A largely helical surface poses a mixed chemical problem: small alanines lie among bulky hydrophobic side chains and polar or acidic groups, and a binder must cover the former without leaving the latter buried and unpaired. Here that surface belongs to 5-carboxymethyl-2-hydroxymuconate Delta-isomerase from Phyllobacteriaceae, and the binder is a nanobody. All structures and outcomes come from predictions of the interface, with no experiment behind them.

Target sequence: MPHITIEYSAGSSRRIDIDALARAVHSAAQSSGHFAPNVVRTFAQEANFSCVADEADDNCFVQIIMRMAPGRTREVRKEISQLVFAAAAYAVAKELERGRLGLRIDITESDPELSVSRNTLPL

Starting nanobody: EVQLLESGGGLVQPGGSLRLSCAASGFTLEVFLSSWVRQAPGKGPEWVSGINAGTGRTYYADSVKGRFTISRDNSKNTLYLQMNSLRAEDTAVYYCAKLAIDDSGKASDYRGQGTLVTVSS

Co-folded model of the target and the binder:
């Protein structure tokens, strides 16, 4: 049940289609084949305030954090991060080429003994 | 110098098939994912399909799953996309794209100039 958080720096939505980015990331995670259908959750949030690198006005940074249950090997997690990174990179390719955007993905694992959930969404 | 050259696009009727090719040369960095990305007129780029360079595992967007097949021939350094059961909404410029990574984990994105696929009656 992966939980994906996309954080982006203040003002990034002026040049980045955040909806398209979030959909691309969500679809890539589902396409990986390493998660059950319909369990991926993707959220995108703008920072209220941010300082990026040298703080030039048009600097943007997008970071993607995928939290998932443990049990996948390092190689599977590497495969997932690369696929989701690629989908994000293609969705924001214009700003990457412009040279004012940083893009990053990291994977973390949850502790199942510290997680409680109930999900009534259709599968 | 890195070069990616797409070919195989054209005009095809709905329900038809095309096979796209991408010849690659000049890479010095390790490519970790090879992809097809398409851009329909007036729309943003859409990732279509990918293949992991190490494992050969293939991935597809839901919109093309079951109709498109990505493959490669490593001896010719060529990536392919077999497109079957084509629909009008598949009309786009199709780009070959590769992501490479250096020893520090920094990714570089490479793209060709694209090949146009038009699906029309």
């Amino acid at each position: 049940m992966p939980h994906i958080t996309i954080e982006y720096s203040a003002g990034s939505s002026r040049r980045i289609d955040i909806d398209a980015l979030a959909r691309a990331v969500h679809s890539a995670a589902q396409s990986s084949g390493h998660f059950a259908p319909n369990v991926v959750r993707t959220f995108a949030q703008e920072a209220n305030f941010s300082c990026v690198a040298d703080e030039a006005d048009d600097n943007c940074f997008v970071q993607i954090i995928m939290r998932m249950a443990p049990g996948r090997t390092r190689e599977v997690r590497k495969e997932i991060s690369q696929l989701v990174f690629a989908a994000a990179a293609y969705a924001v390719a214009k700003e990457l080429e412009r040279g004012r955007l940083g893009l990053r993905i990291d994977i973390t694992e949850s502790d199942p003994e510290l997680s409680v959930s109930r999900n009534t969404l259709p599968l | 110098e890195v070069q990616l050259l797409e070919s195989g696009g054209g005009l095809v009727q709905p329900g038809g098939s095309l096979r796209l090719s991408c010849a690659a040369s000049g890479f010095t960095l390790e490519v970790f994912l090879s992809s097809w990305v398409r851009q329909a007129p007036g729309k943003g780029p859409e990732w279509v399909s990918g293949i992991n360079a190490g494992t050969g595992r293939t991935y597809y967007a839901d919109s093309v799953k079951g109709r498109f097949t990505i493959s490669r021939d490593n001896s010719k350094n060529t990536l392919y996309l077999q497109m079957n059961s084509l629909r009008a909404e598949d009309t786009a410029v199709y780009y070959c794209a590769k992501l490479a990574i250096d020893d520090s984990g920094k990714a570089s994105d490479y793209r060709g100039q694209g090949t146009l696929v038009t699906v029309s009656s």

Numbering is sequential along each chain, not by an antibody scheme. Each variant changes the parent sequence, meaning the best nanobody so far.

## Positions 30 and 100

What do E30K and A100P do to the starting nanobody?

They are predicted to be damaging. Neither Glu30 in CDR1 nor Ala100 in CDR3 steadily touches the target, and the variant cannot be placed reliably, so contacts do not explain the result.

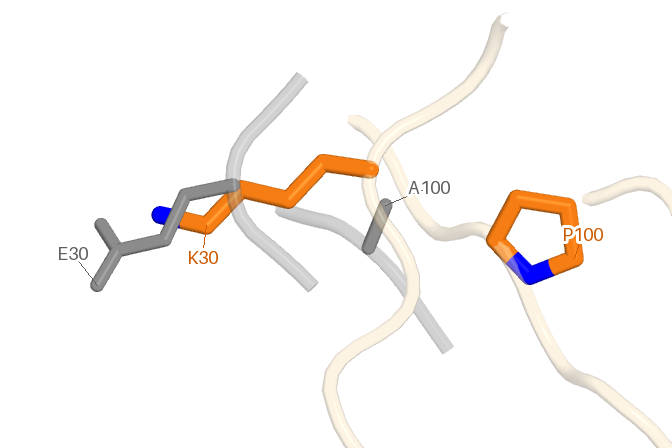
E30K and A100P, with old side chains gray and new ones orange; target residues, blue in other close-ups, are too distant to appear. Each close-up shows one of several predicted models, with close polar atoms joined by dashes; the description keeps to bonds found in a majority of the models.

## Positions 33 and 107

How does L33P fare with A107G?

The pair is computed to be unfavorable. In the parent sequence, Leu33 grazes target Gln82 and Ala86, while Ala107 rests against target Phe85. The variant has no dependable pose. Glycine removes the contacting methyl group, and proline may distort CDR1.

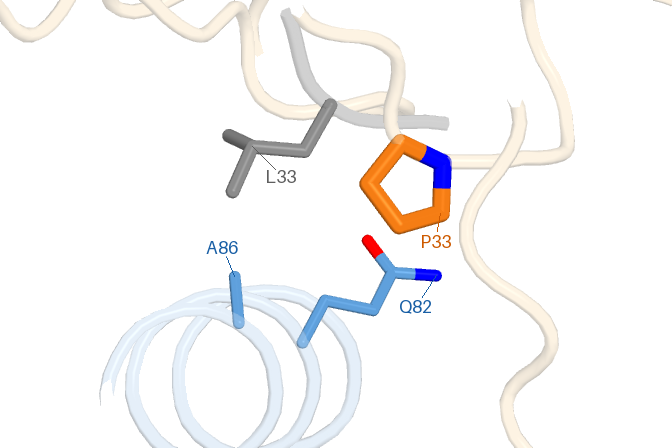
L33P beside target Gln82 and Ala86.

## Positions 52, 57 and 59

What if CDR2 takes N52R, R57G and Y59N?

The result is a poorer predicted binder, with an uncertain placement. Asn52 contributes little contact, but Arg57 forms a salt bridge with target Glu79 and hydrogen-bonds to the backbone of target Ser32. Binder Tyr59 also bonds to Glu79 and lies against target Leu83. Removing this network plausibly contributes.

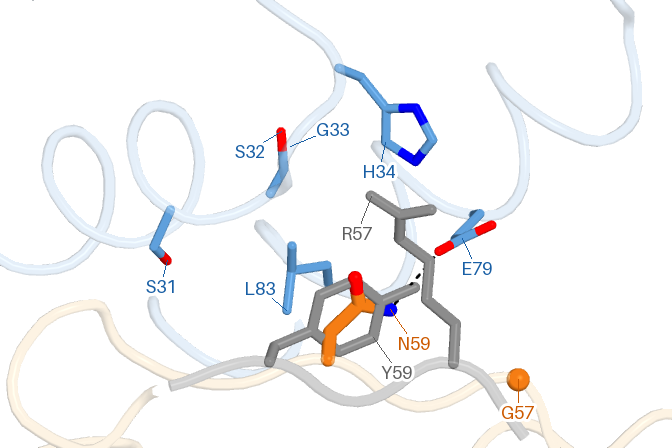
R57G and Y59N near target Ser32, Glu79 and Leu83.

## Positions 57 and 109

What follows from two charge reversals, R57E and D109K?

The modelled interface deteriorates, leaving no trustworthy pose. Glutamate in place of Arg57 would face target Glu79 with a like charge, probably turning attraction into repulsion. Asp109 in CDR3 only brushes target Tyr90, and its share is unclear.

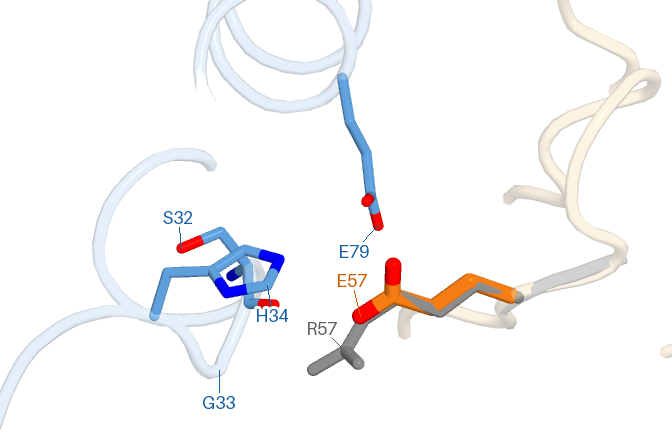
R57E laid onto the parent's pose, near target Ser32 and Glu79.

## Positions 52, 57 and 97

How do N52D, R57K and A97I work together?

They are computed to be unfavorable, and no clear binding mode emerges. Lysine keeps the positive charge, but Asp52 would bring an acid near target Glu79. Isoleucine may also crowd target Tyr90, which the small Ala97 touches. No single change can be blamed.

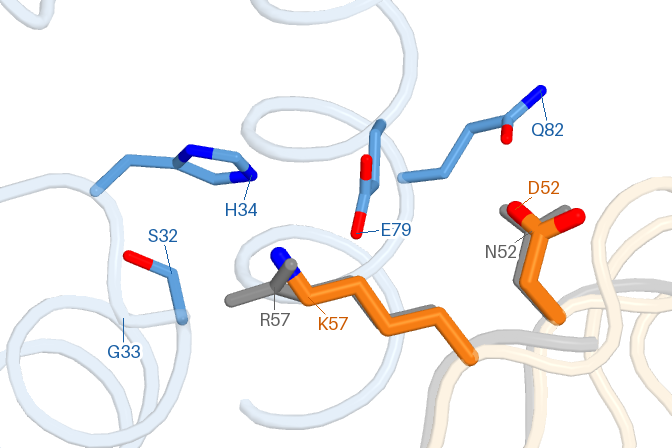
N52D and R57K on the parent's pose, near target Ser32, Glu79 and Gln82.

## Positions 33 and 109

What is the effect of L33T with D109R?

This variant is a poorer predicted binder and lacks a reliable pose. It makes a CDR1 side chain more polar and reverses a charge near target Tyr90. Both original residues touch the target only lightly, so their contacts explain little.

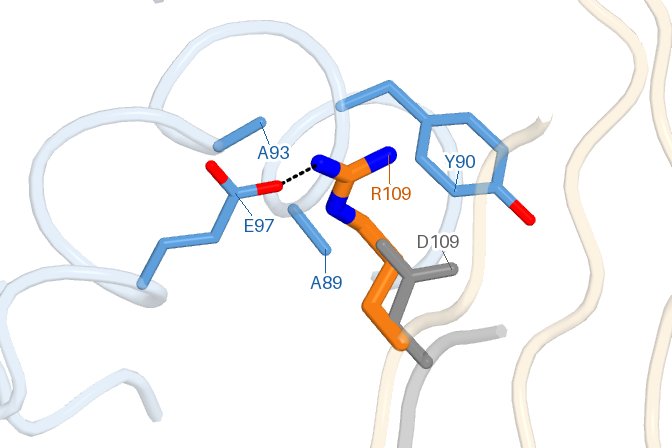
D109R near target Ala89, Tyr90, Ala93 and Glu97.

## Positions 59 and 107

How do the aliphatic replacements Y59I and A107L fare?

They are predicted to be damaging, with no convincing placement. Isoleucine lacks the ring that Tyr59 lays against target Ser32 and Leu83, and the hydroxyl that can bond to target Glu79. Leucine may be too large where Ala107 meets target Phe85.

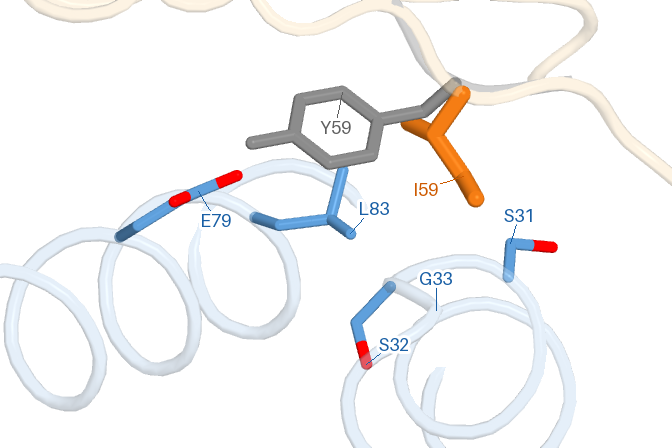
Y59I on the parent's pose, near target Ser32, Glu79 and Leu83.

## Positions 33, 35 and 99

What happens with L33D, S35N and L99I?

The modelled interface deteriorates and the pose becomes uncertain, so the starting nanobody remains the parent sequence. Its Ser35 and Leu99 both touch target Tyr90, and Leu99 also meets target Ala86. Reshaping them may spoil that fit, while Asp33 would put a charge near nonpolar surface.

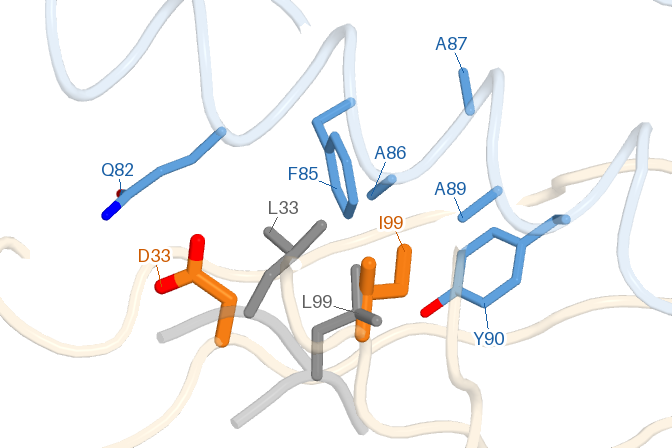
L33D and L99I on the parent's pose, near target Gln82, Ala86 and Tyr90.

## Positions 32 and 57

What comes of pairing F32N with R57K?

The variant is a far better predicted binder and becomes the parent sequence. Lys57 keeps arginine's links to target Ser32 and Glu79 and adds a hydrogen bond to target His34. Binder Asn32 only skims target Gln82, where phenylalanine made fuller contact. Framework Trp47 leaves target Tyr90 and gains target Ala28 and Ala87, while Tyr59 reaches target Ser31.

These shifts suggest that the nanobody settles differently. R57K also appears in an earlier, unfavorable variant, so its context seems to matter, and neither change earns sole credit.

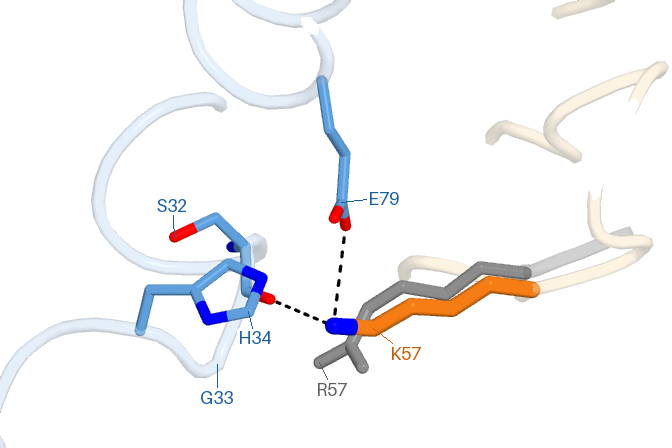
R57K beside target Ser32, Gly33, His34 and Glu79.

## Positions 32 and 57 again

Where do N32H and K57S lead?

They are computed to be unfavorable. Binder His32 gains packing and a hydrogen bond with target Gln82, but the short, neutral Ser57 loses the salt bridge to target Glu79 and the bonds to target Ser32 and His34. The losses probably outweigh the gain.

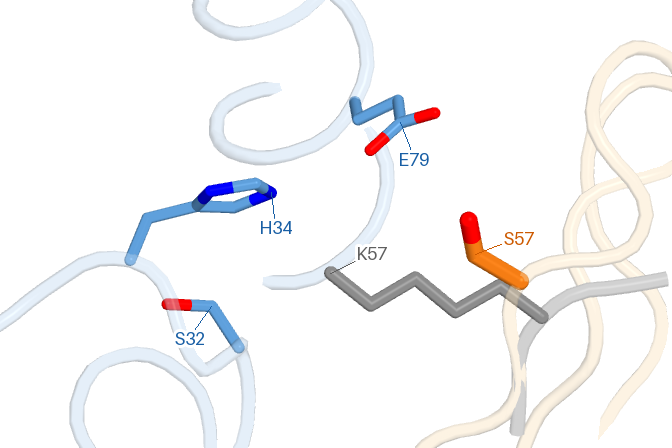
K57S near target Ser32, His34 and Glu79.

## Positions 59 and 107 again

How does the parent sequence respond to Y59S and A107T?

The modelled interface deteriorates sharply, and no credible pose remains. Tyr59 spans target Ser31, Ser32, Glu79 and Leu83. Serine retains a hydroxyl but probably cannot reach as far or cover that surface. Threonine also adds branching and polarity beside target Phe85.

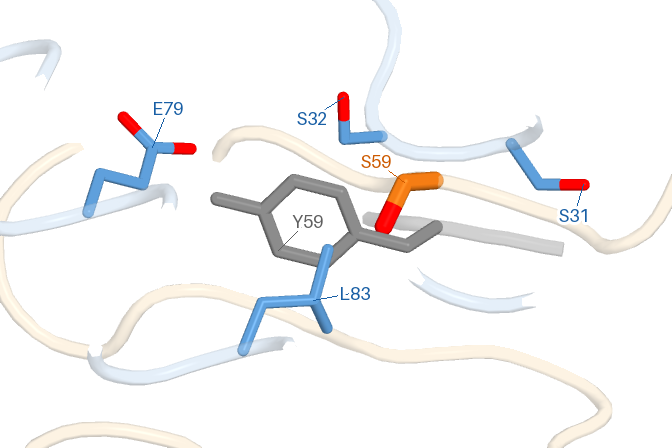
Y59S near target Ser31, Ser32, Glu79 and Leu83.

## Positions 101 and 105

What do I101V and G105N do in CDR3?

They are predicted to be advantageous, and both are carried forward. Val101 touches target Gln82 as isoleucine did, and position 105 still has no lasting contact. Binder Asn32 and Leu99 now press against Gln82, while Trp47 loses target Leu83. Smaller valine may let its neighbors approach, though the changed residues' own contacts do not explain the gain.

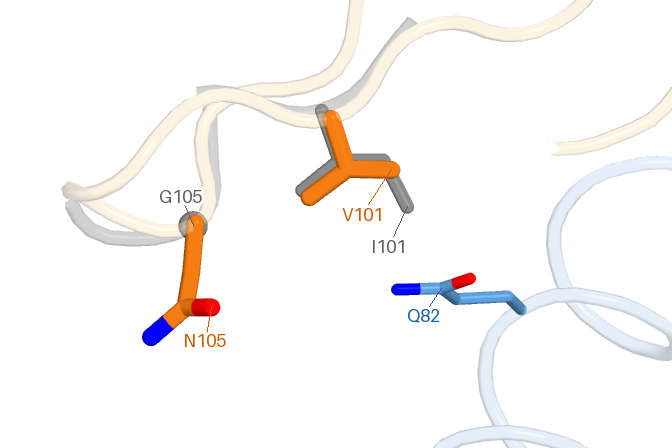
I101V and G105N with target Gln82.

## Positions 33, 97 and 110

What if L33F, A97F and Y110F introduce three phenylalanines?

The combination is predicted to be severely damaging. Phe33 adds contact with target Ala86, and Phe97 spreads across target Ala86, Ala89 and Tyr90. However, Tyr90 loses its contact with binder Ser35, its hydrogen bond to the Lys98 backbone and its light touch on position 110. Binder Asn32 also stops packing against target Gln82. The added bulk may disrupt the existing fit.

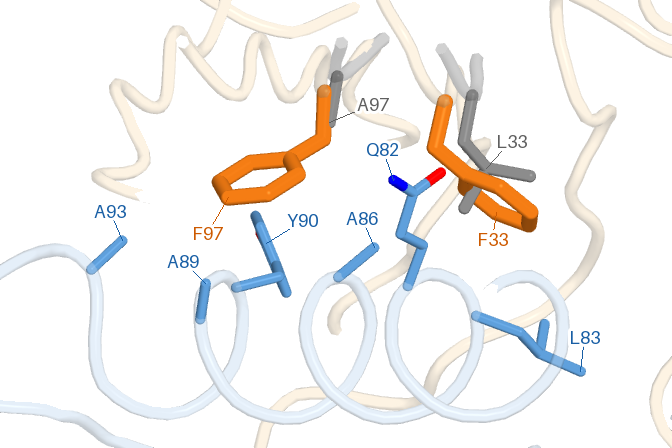
L33F and A97F near target Leu83, Ala86, Ala89 and Tyr90.

## Positions 33, 57 and 109

How do L33I, K57R and D109V fare together?

The modelled interface improves, giving a new parent sequence. Ile33 keeps leucine's contact with target Leu83 and adds target Gln82 and Ala86. Val109 extends from target Ala89 to Tyr90, a patch that plausibly suits it better than a charged aspartate. Arg57 gives up the bond to target His34 but holds target Ser32 and Glu79, and Trp47 gains target Ala24. The individual contributions cannot be separated.

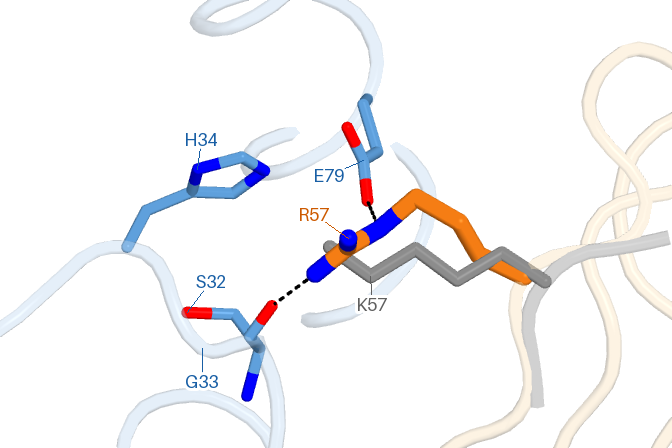
K57R beside target Ser32, Gly33, His34 and Glu79.

## Positions 57 and 99

What results from R57G with L99V?

The pair is computed to be unfavorable and is not kept. Gly57 loses the links to target Ser32 and Glu79. Val99 touches target Phe85, Ala86 and Tyr90, but lacks leucine's contact with target Gln82 and its backbone bond to Tyr90. New hydrogen bonds to that tyrosine from binder Ser35 and the Ala97 backbone apparently do not compensate.

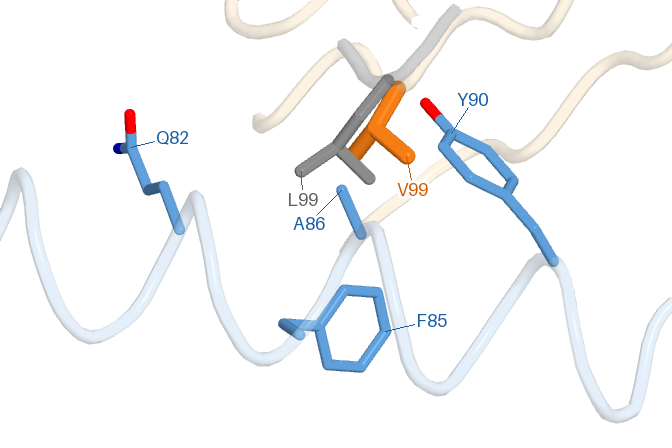
L99V near target Gln82, Phe85, Ala86 and Tyr90.

## The resulting design

The best design carries F32N, L33I, I101V, G105N and D109V, with position 57 back at arginine. It is a far better predicted binder than the start, and its interface is modelled with confidence.

Its sequence: EVQLLESGGGLVQPGGSLRLSCAASGFTLEVNISSWVRQAPGKGPEWVSGINAGTGRTYYADSVKGRFTISRDNSKNTLYLQMNSLRAEDTAVYYCAKLAVDDSNKASVYRGQGTLVTVSS

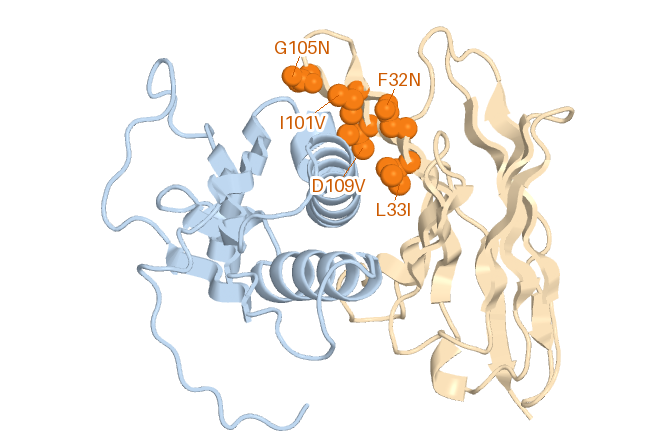
The final complex, with the target pale blue, the binder pale orange and side chains that differ from the start as orange spheres.

What does this target want from a binder?

In CDR2, the predictions favor a long, positive side chain at 57, either arginine or lysine, to link target Glu79 with the backbone of target Ser32. They also favor tyrosine at 59, which supplies both ring packing and a hydrogen bond.

Along the target helix from Gln82 to Tyr90, they favor moderately sized aliphatic side chains (Ile33, Leu99, Val101 and Val109), small ones at 35, 97 and 107, and asparagine at 32. The framework completes the modelled interface: Trp47 covers target residues including Ala24, Ala28 and Ala87, Val37 and Pro45 meet target Tyr90 and Ala91 respectively, and Arg111 pairs with target Glu97.

The predictions disfavor variants that remove the positive charge at 57, replace Tyr59, enlarge Ala97 or Ala107, or make 109 positive. Because every variant combines changes, these preferences for single positions remain inferences.